Fitting a nanobody to the helices and loop of a nucleotidyltransferase

A surface that mixes greasy and polar groups poses a chemical problem: a binder must cover the hydrocarbon without stranding hydrogen-bonding groups away from water. The site on this nucleotidyltransferase family protein from Bacillota was of that kind, with leucine, methionine and tyrosine lying among amides, glutamates and exposed loop backbone. All structures and binding outcomes described here came from computation, and none was measured in an assay.

Target sequence: MEETLCYIGRKLNDHHIRWAVGASVMLHQLGLIEHPQDVDIHVATEDIDKADEIFQSIGQKQPKKKTKQYSTQFFYQYKVNGVDIDVMAGLAINCADGIFQHVFDQQSISQVISKRGVKIPFAALEDWFVLYLLLPKREVKVEMIENYLQLYGLQHPFLLERALRGYIPKEARERVIRLLGRDKV

Starting nanobody: DVQLVESGGGSVQAGGSLRLSCAASGRTDGIINMAWFRQAPGKEREFVVAIFLYNDGRSYADSVKGRFTISVDNAKDTVYLQMNSLKPEDTAVYYCAALEVDYEDQKITVYWGLGTQVTVSS

The predicted pose of the binder on its target:
């Protein structure tokens, strides 16, 4: 997995794609989970067509299964050297009474880590706290991230503030606000 | 369980350097990262730096990037914070923290040291 991630990262970086890896690989990078599953990559919407060309040149684009959870503008799946890769731009999550719109830009990159000579940008726990909070069957990951941020403090509190600016379900809004109030510890 | 002991604090003139140590003892096999926090008088505790023990990752607060460096010994039981180009604003009690994950239960436990004082004079 790491070798394939570095191969992808070199290609994306060489073409100046704005991207970040999130979800299980990000959690694994922080040591919060032992075994990452898929590689989940966010790409800036303006770069998605170029990223799609790159991924098709190095791997096999997969048929996408539709799901009720997402209204994401671009959601592509690839297999690269036997590794499953999810690529998203314009990420949006369907909720009971609206659609949560996820903003991905340079501020969404928490840390850039050099691996095998390749700079790998990682997403922020704050963004993935909100995303997991809105997805079904993710409470364990939500609590894990919540506890981490309560302990170490928020590194990117503005990402949580930004999530509150648009539509977000009431229960999730309250939980985000509560986490922001713990920023002081 | 896990005990953290900080050392190396003291007083220094602005522009000087200090090196802090945090020794971990007890059941340390589940520790996945160690970090330094600081708390100045009348302020909230703030993040300074973390080292992710299993992946070469390091995370620095913007206020200390380029001046502070975290490292760990080969046994992964002691972390060091090299603090260079110190400013009066760096004056604080510095706390070591360790994060333990039980992967079977997916449970997080956090351990804190008692802190070591760093004072930077103008």
């Amino acid at each position: 997995m790491e070798e394939t991630l570095c191969y992808i990262g070199r290609k994306l970086n060489d073409h100046h794609i704005r991207w970040a890896v999130g979800a299980s690989v990000m959690l694994h990078q922080l040591g919060l989970i032992e075994h990452p599953q898929d590689v989940d990559i966010h790409v800036a919407t303006e770069d998605i067509d170029k990223a799609d060309e790159i991924f098709q040149s190095i791997g096999q684009k997969q048929p996408k299964k539709k799901t009720k959870q997402y209204s994401t503008q671009f959601f592509y799946q690839y297999k690269v050297n036997g590794v499953d890769i999810d690529v998203m731009a314009g990420l949006a999550i369907n909720c009971a009474d609206g659609i949560f719109q996820h903003v991905f830009d340079q501020q969404s990159i928490s840390q850039v880590i050099s691996k095998r000579g390749v700079k790998i940008p990682f997403a922020a726990l704050e963004d993935w706290f909100v995303l997991y909070l809105l997805l079904p069957k993710r409470e364990v990951k939500v609590e894990m991230i919540e506890n981490y941020l309560q302990l170490y403090g928020l590194q990117h509190p503005f990402l949580l503030e930004r999530a509150l600016r648009g539509y977000i379900p009431k229960e999730a809004r309250e939980r985000v606000i509560r986490l922001l109030g713990r920023d002081k510890v | 369980d896990v005990q953290l002991v900080e050392s190396g604090g003291g007083s220094v003139q602005a522009g000087g350097s200090l090196r802090l140590s945090c020794a971990a003892s007890g059941r340390t096999d589940g520790i996945i990262n160690m970090a330094w926090f600081r708390q100045a008088p009348g302020k909230e505790r703030e993040f300074v730096v973390a080292i992710f023990l299993y992946n070469d990752g390091r995370s620095y607060a913007d206020s200390v990037k380029g001046r502070f460096t975290i490292s760990v010994d080969n046994a992964k039981d002691t972390v060091y914070l090299q603090m260079n180009s110190l400013k009066p604003e760096d004056t604080a009690v510095y706390y070591c923290a360790a994060l333990e994950v039980d992967y079977e239960d997916q449970k997080i436990t956090v351990y804190w040291g008692l802190g070591t004082q760093v004072t930077v004079s103008s």

Residues were numbered sequentially along each chain, without an antibody numbering scheme. The starting nanobody used its three binding loops, CDR1 to CDR3, and some framework to reach the target's stretch from Q29 to E34 and its helical surface from V140 to Y152. Each design was made from the best design so far and compared with it.

The first design was F52M+N55H+Q106V+V110W. In CDR2, F52 had rested on target L30 and N55 had hydrogen-bonded to target Q29; in CDR3, Q106 had met target V140 and M144, and V110 target L151. Predicted binding was impaired. No reliable arrangement of the complex emerged, so the loss could not be traced to any one replacement.

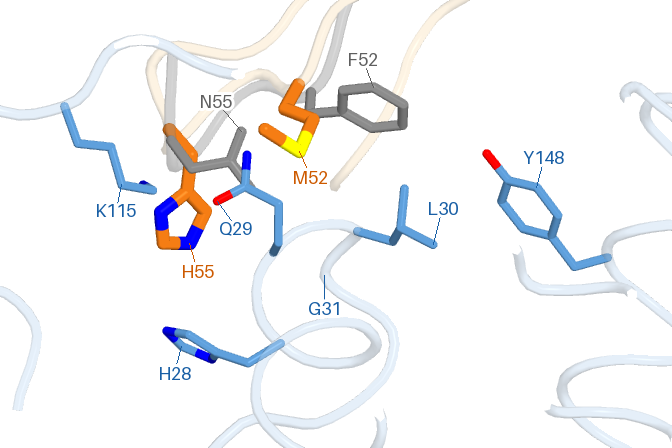
N55H and F52M, overlaid on the earlier pose near target Q29 and L30, with old side chains gray, new ones orange and target residues blue. Only one of the repeated predictions is pictured each time, with dashes for its possible hydrogen bonds; the text counts only contacts that most of the models share.

In N55D+Y103L, the same asparagine changed along with CDR3's Y103, which had hydrogen-bonded to the backbone of target G31 and lain against target I33 and E34. Modelled binding went down from the starting level. The position of the binder was again uncertain. Neither new side chain could normally donate a hydrogen bond, which may have mattered beside backbone carbonyls.

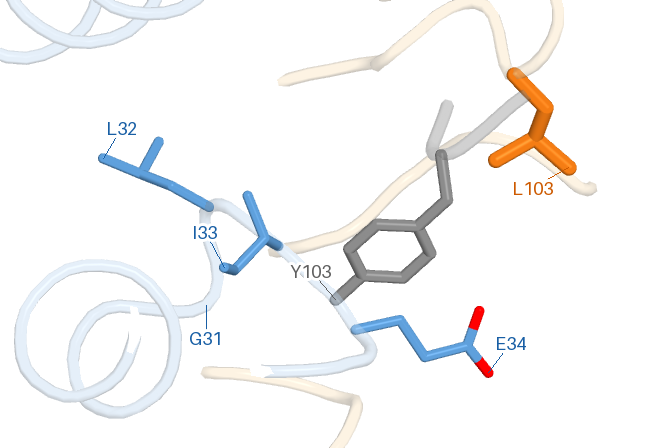
Y103L beside target G31, L32, I33 and E34.

Y54T+Q106G replaced a CDR2 tyrosine that had no steady contact and the glutamine lying on target V140 and M144. The prediction was that binding improved, and this became the best design so far. T54 only grazed target H28 and G31, and G106 hardly reached the glutamine's former partners. These contacts did not explain the gain, though shedding bulk may have let the loops settle.

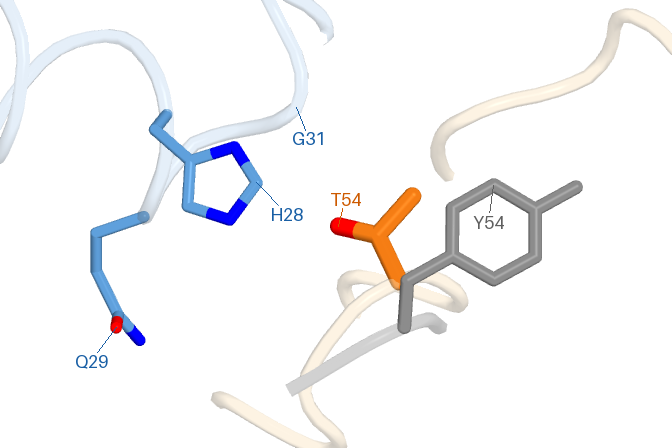
Y54T near target H28, Q29 and G31.

Next came I32Y+A35I+G57A+L99Q. In CDR1, I32 had touched target G31 and L32, and A35 target Y152. G57 in CDR2 had brushed target Q29, while L99 in CDR3 had nestled against target Y148, L151 and Y152. The model suggested that these replacements greatly hindered recognition. It could not place the binder with confidence. Crowding near target Y152, or a polar amide in that hydrophobic cluster, were plausible causes.

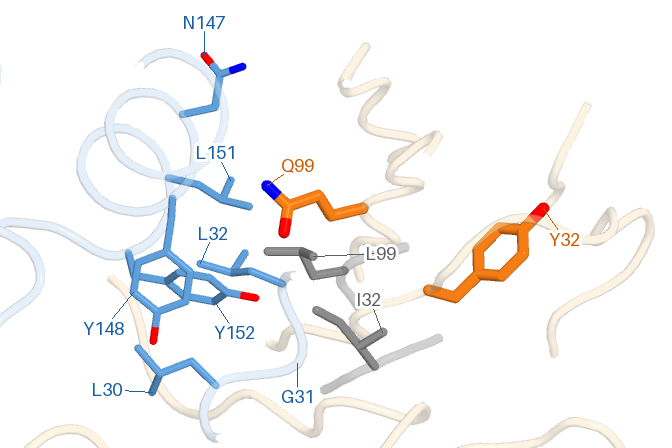
L99Q and I32Y with target G31, L32, Y148, L151 and Y152.

N33H+G57R changed the CDR1 asparagine that had leaned on and hydrogen-bonded to target Y152, and the glycine near target Q29. Binding was expected to be much stronger, and both replacements were carried forward. H33 kept the interactions with target Y152, added contact with target Y148 and hydrogen-bonded to the backbone of target L30. R57 formed a hydrogen bond to target Q111. An imidazole offers both a flat face and polar nitrogens, so it probably suited a spot where tyrosines adjoined backbone, although the arginine may have shared the credit.

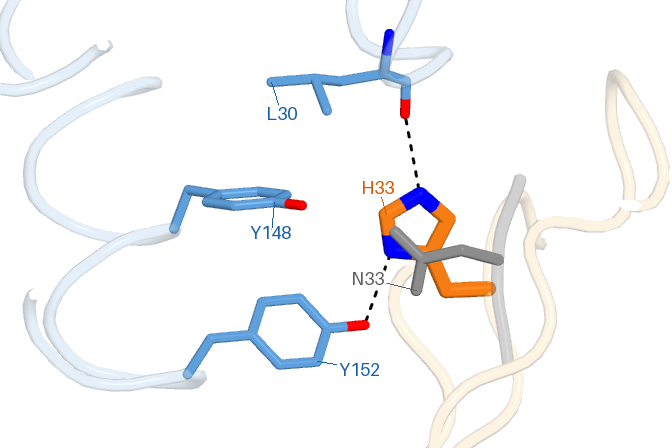
N33H among target L30, Y148 and Y152.

F52A+N55I+I108V+V110T altered CDR2 and CDR3 together. F52 had lain on target L30, N55 had bonded to the backbone of target Q29, I108 had covered target M144 and N147, and V110 had touched target L151. Predicted affinity rose, making this the best design so far. The binder shifted, with A52 scarcely touching the target, I55 against target G31, and T54 hydrogen-bonded to that glycine's backbone. The backbone of V108 bonded to target E143 and N147, and T110 engaged target N147 through both backbone and side chain. Smaller side chains may have let the CDR3 main chain approach the helix.

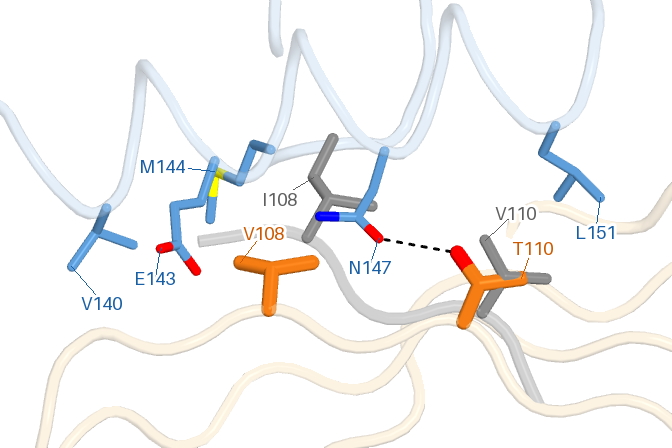
I108V and V110T, with the old binder overlaid on the new pose, beside target E143, M144, N147 and L151.

In I32M+Y103K, the isoleucine had sat against target L32, and the tyrosine by then only skimmed target M144. Computed binding was severely impaired. The methionine lay on target I33 and E34 instead, the lysine found no lasting partner, and T54 lost its bond to target G31. A flexible chain may have located CDR1 less well than the branched isoleucine had.

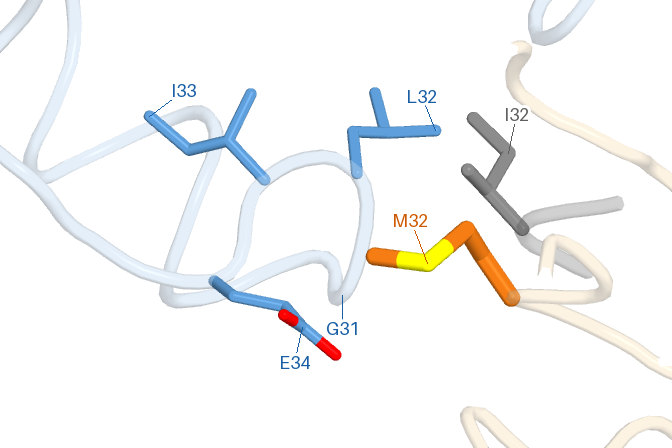
I32M near target G31, L32, I33 and E34.

H33N+A50V restored the asparagine in place of the histidine bridging target L30, Y148 and Y152, and enlarged a CDR2 alanine that touched target Y152. Modelled binding fell below that of the best design so far. N33 retained only the contact with target Y148. The binder moved, and although V50 met target Y152, A35 and framework residues F37 and F47 all left it. Losing the histidine's hydrogen bonds, or crowding by the valine, could have loosened the hold on that ring.

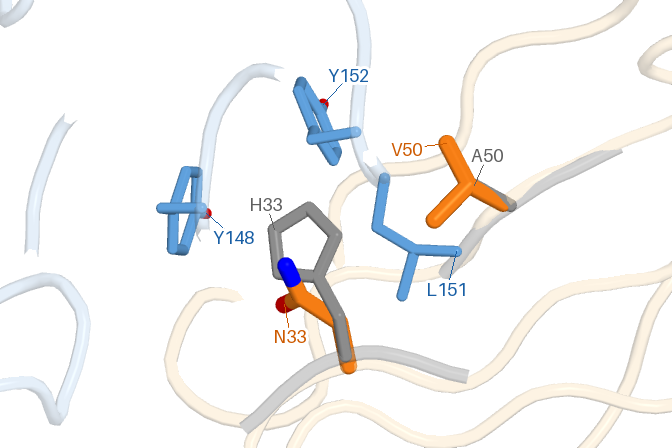
H33N and A50V, with the old binder overlaid on the new pose, around target Y148, L151 and Y152.

K107R+T109K involved CDR3 residues that had made only glancing contact with target E143 and N147, respectively. Predicted binding held steady, and the replacements were not kept. R107 formed a salt bridge with target E143, while K109 remained marginal. An ion pair at the edge of an interface often barely repays the cost of displacing water, which may have been the case here.

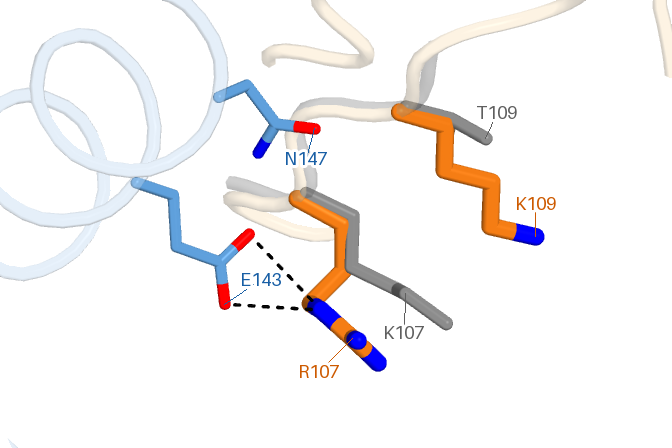
K107R and T109K beside target E143 and N147.

I32P+G106D replaced the isoleucine on target L32 and the glycine hovering by target E139, V140 and E143. The model indicated that recognition was greatly hindered. It gave no dependable placement. Proline could have distorted CDR1, and aspartate could have been repelled by the target's glutamates.

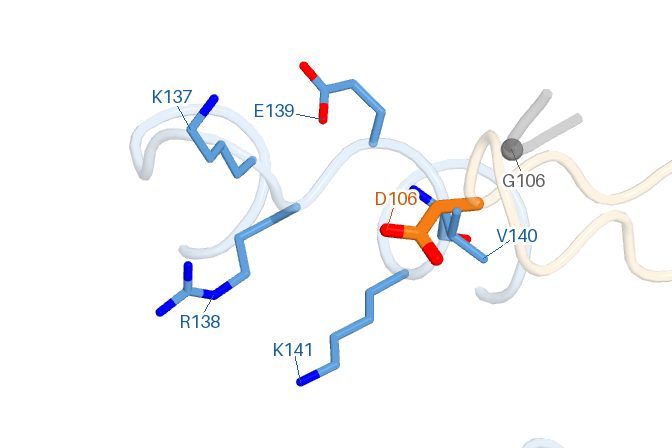
G106D, overlaid on the earlier pose, near target R138, E139 and V140.

G106S+T110V changed that glycine again and returned valine in place of the threonine bonded to target N147. Binding was expected to be on a par with the best design so far, which was retained. S106 stayed at the fringe. V110 gave up the hydrogen bonds but rested on target N147 and L151, while Y103 gained contact with target V140 and M144. Nonpolar contact apparently made up for the lost polar interactions.

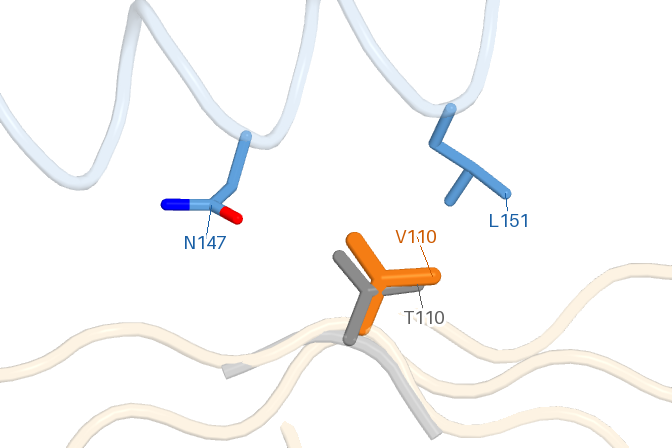
T110V against target N147 and L151.

In I32Q+A35P+R57S+G106D, I32 had touched target L32, A35 had touched target Y152, and G106 had lain near target V140. R57 had bonded to the backbone of target Q29, despite the nearby positive charge of target K115. Predicted affinity sank. Q32 hydrogen-bonded to the backbone of target L32, P35 met target L151 and Y152, and D106 met target V140, but S57 made no steady contact. The new contacts seemingly did not repay what was lost. Since this complex held together with D106, the proline became the likelier source of the larger loss under I32P+G106D.

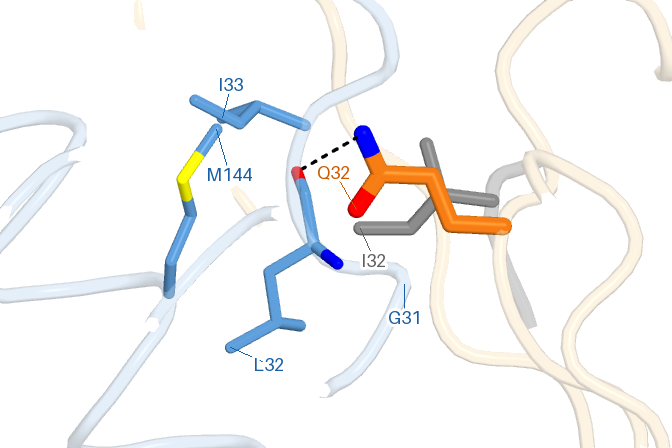
I32Q with target G31, L32, I33 and M144.

I32L+T110S made conservative changes to the residues facing target L32 and N147. Binding was predicted to be severely impaired. The new leucine still touched target L32, but S110 had no stable contact, V108 lost its backbone bond to target E143, and V101 left target M144. Valine had been tolerated at binder position 110, so branching at the beta carbon, which serine lacks, may have mattered more than the hydroxyl. The leucine, also unbranched at that carbon, could equally have been responsible.

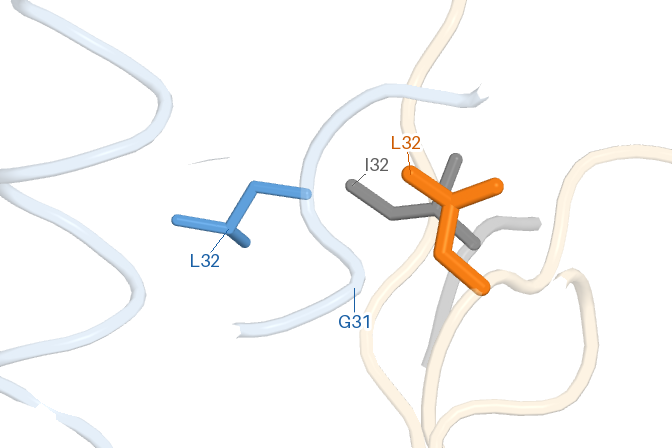
I32L beside target G31 and L32.

I32M+H33Y+A35W+V108W changed the CDR1 residues that had contacted target L30, L32, Y148 and Y152, together with the valine held against target E143, M144 and N147. Modelled binding dropped steeply. No trustworthy complex was obtained. The large aromatic rings probably found too little room at such close-fitting positions.

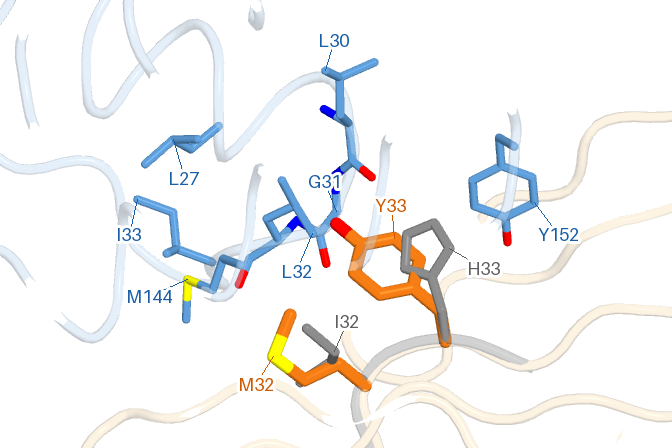
H33Y and I32M, overlaid on the earlier pose, near target L30, L32 and Y152.

R57Y+Y103A removed the arginine bonded to the backbone of target Q29 and the tyrosine that skimmed target M144. In the prediction, binding deteriorated. Y57 spread over target Q29, L30 and G31, and A103 had no consistent contact. T54 lost its bond to target G31, and T110 its backbone bond to target N147. The broader contact in CDR2 may have come at the expense of hydrogen bonds across the site.

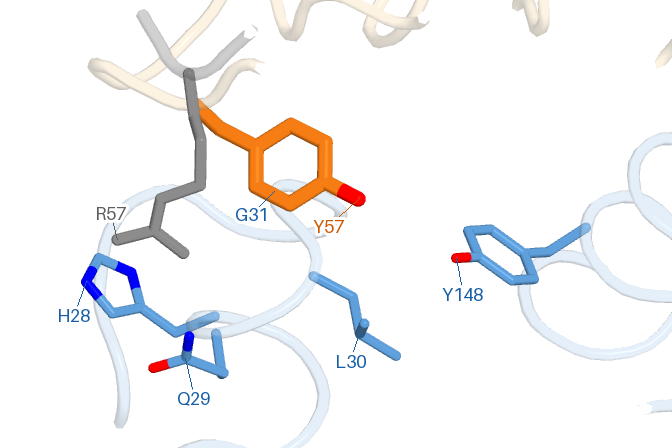
R57Y beside target Q29, L30 and G31.

The best design overall was the one reached with F52A+N55I+I108V+V110T, which also carried Y54T+Q106G and N33H+G57R. It was predicted to bind far better than the starting nanobody, with a confidently modelled interface.

Final nanobody: DVQLVESGGGSVQAGGSLRLSCAASGRTDGIIHMAWFRQAPGKEREFVVAIALTIDRRSYADSVKGRFTISVDNAKDTVYLQMNSLKPEDTAVYYCAALEVDYEDGKVTTYWGLGTQVTVSS

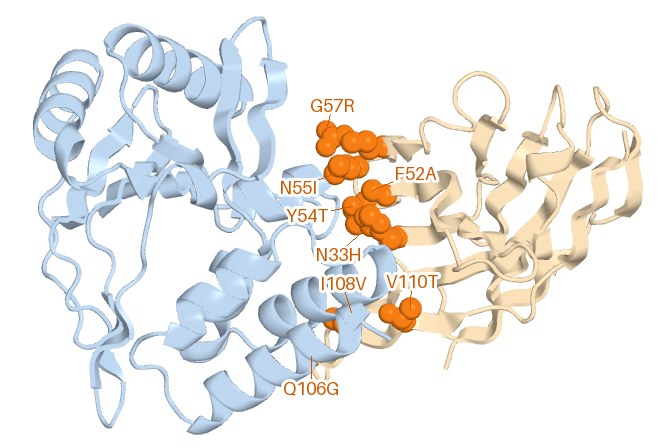
The final complex, with the target pale blue, the binder pale orange and side chains differing from the start as orange spheres.

Taken together, the predictions favored a binder that surrounded target Y152 with small residues at 35 and 50 and the framework rings F37 and F47, while histidine at 33 linked the target's tyrosines to its loop backbone. Along the helix they favored hydrophobic L99 and V101, valine at 108 with its backbone bonded to target E143 and N147, and threonine or valine at 110. Against the target's loop they favored alanine at 52, threonine at 54, isoleucine at 55 and arginine at 57, with glycine or serine at 106 on the far edge of the site.

Every design that replaced binder I32 or Y103 fared worse, as did those with bulky residues at 35 or 108, aspartate at 106 or serine at 110, and an added peripheral salt bridge brought no predicted gain. Because no replacement was tried alone, these preferences remained inferences from combinations. Overall, the predictions favored compact side chains and close hydrogen bonding involving the backbone over added bulk.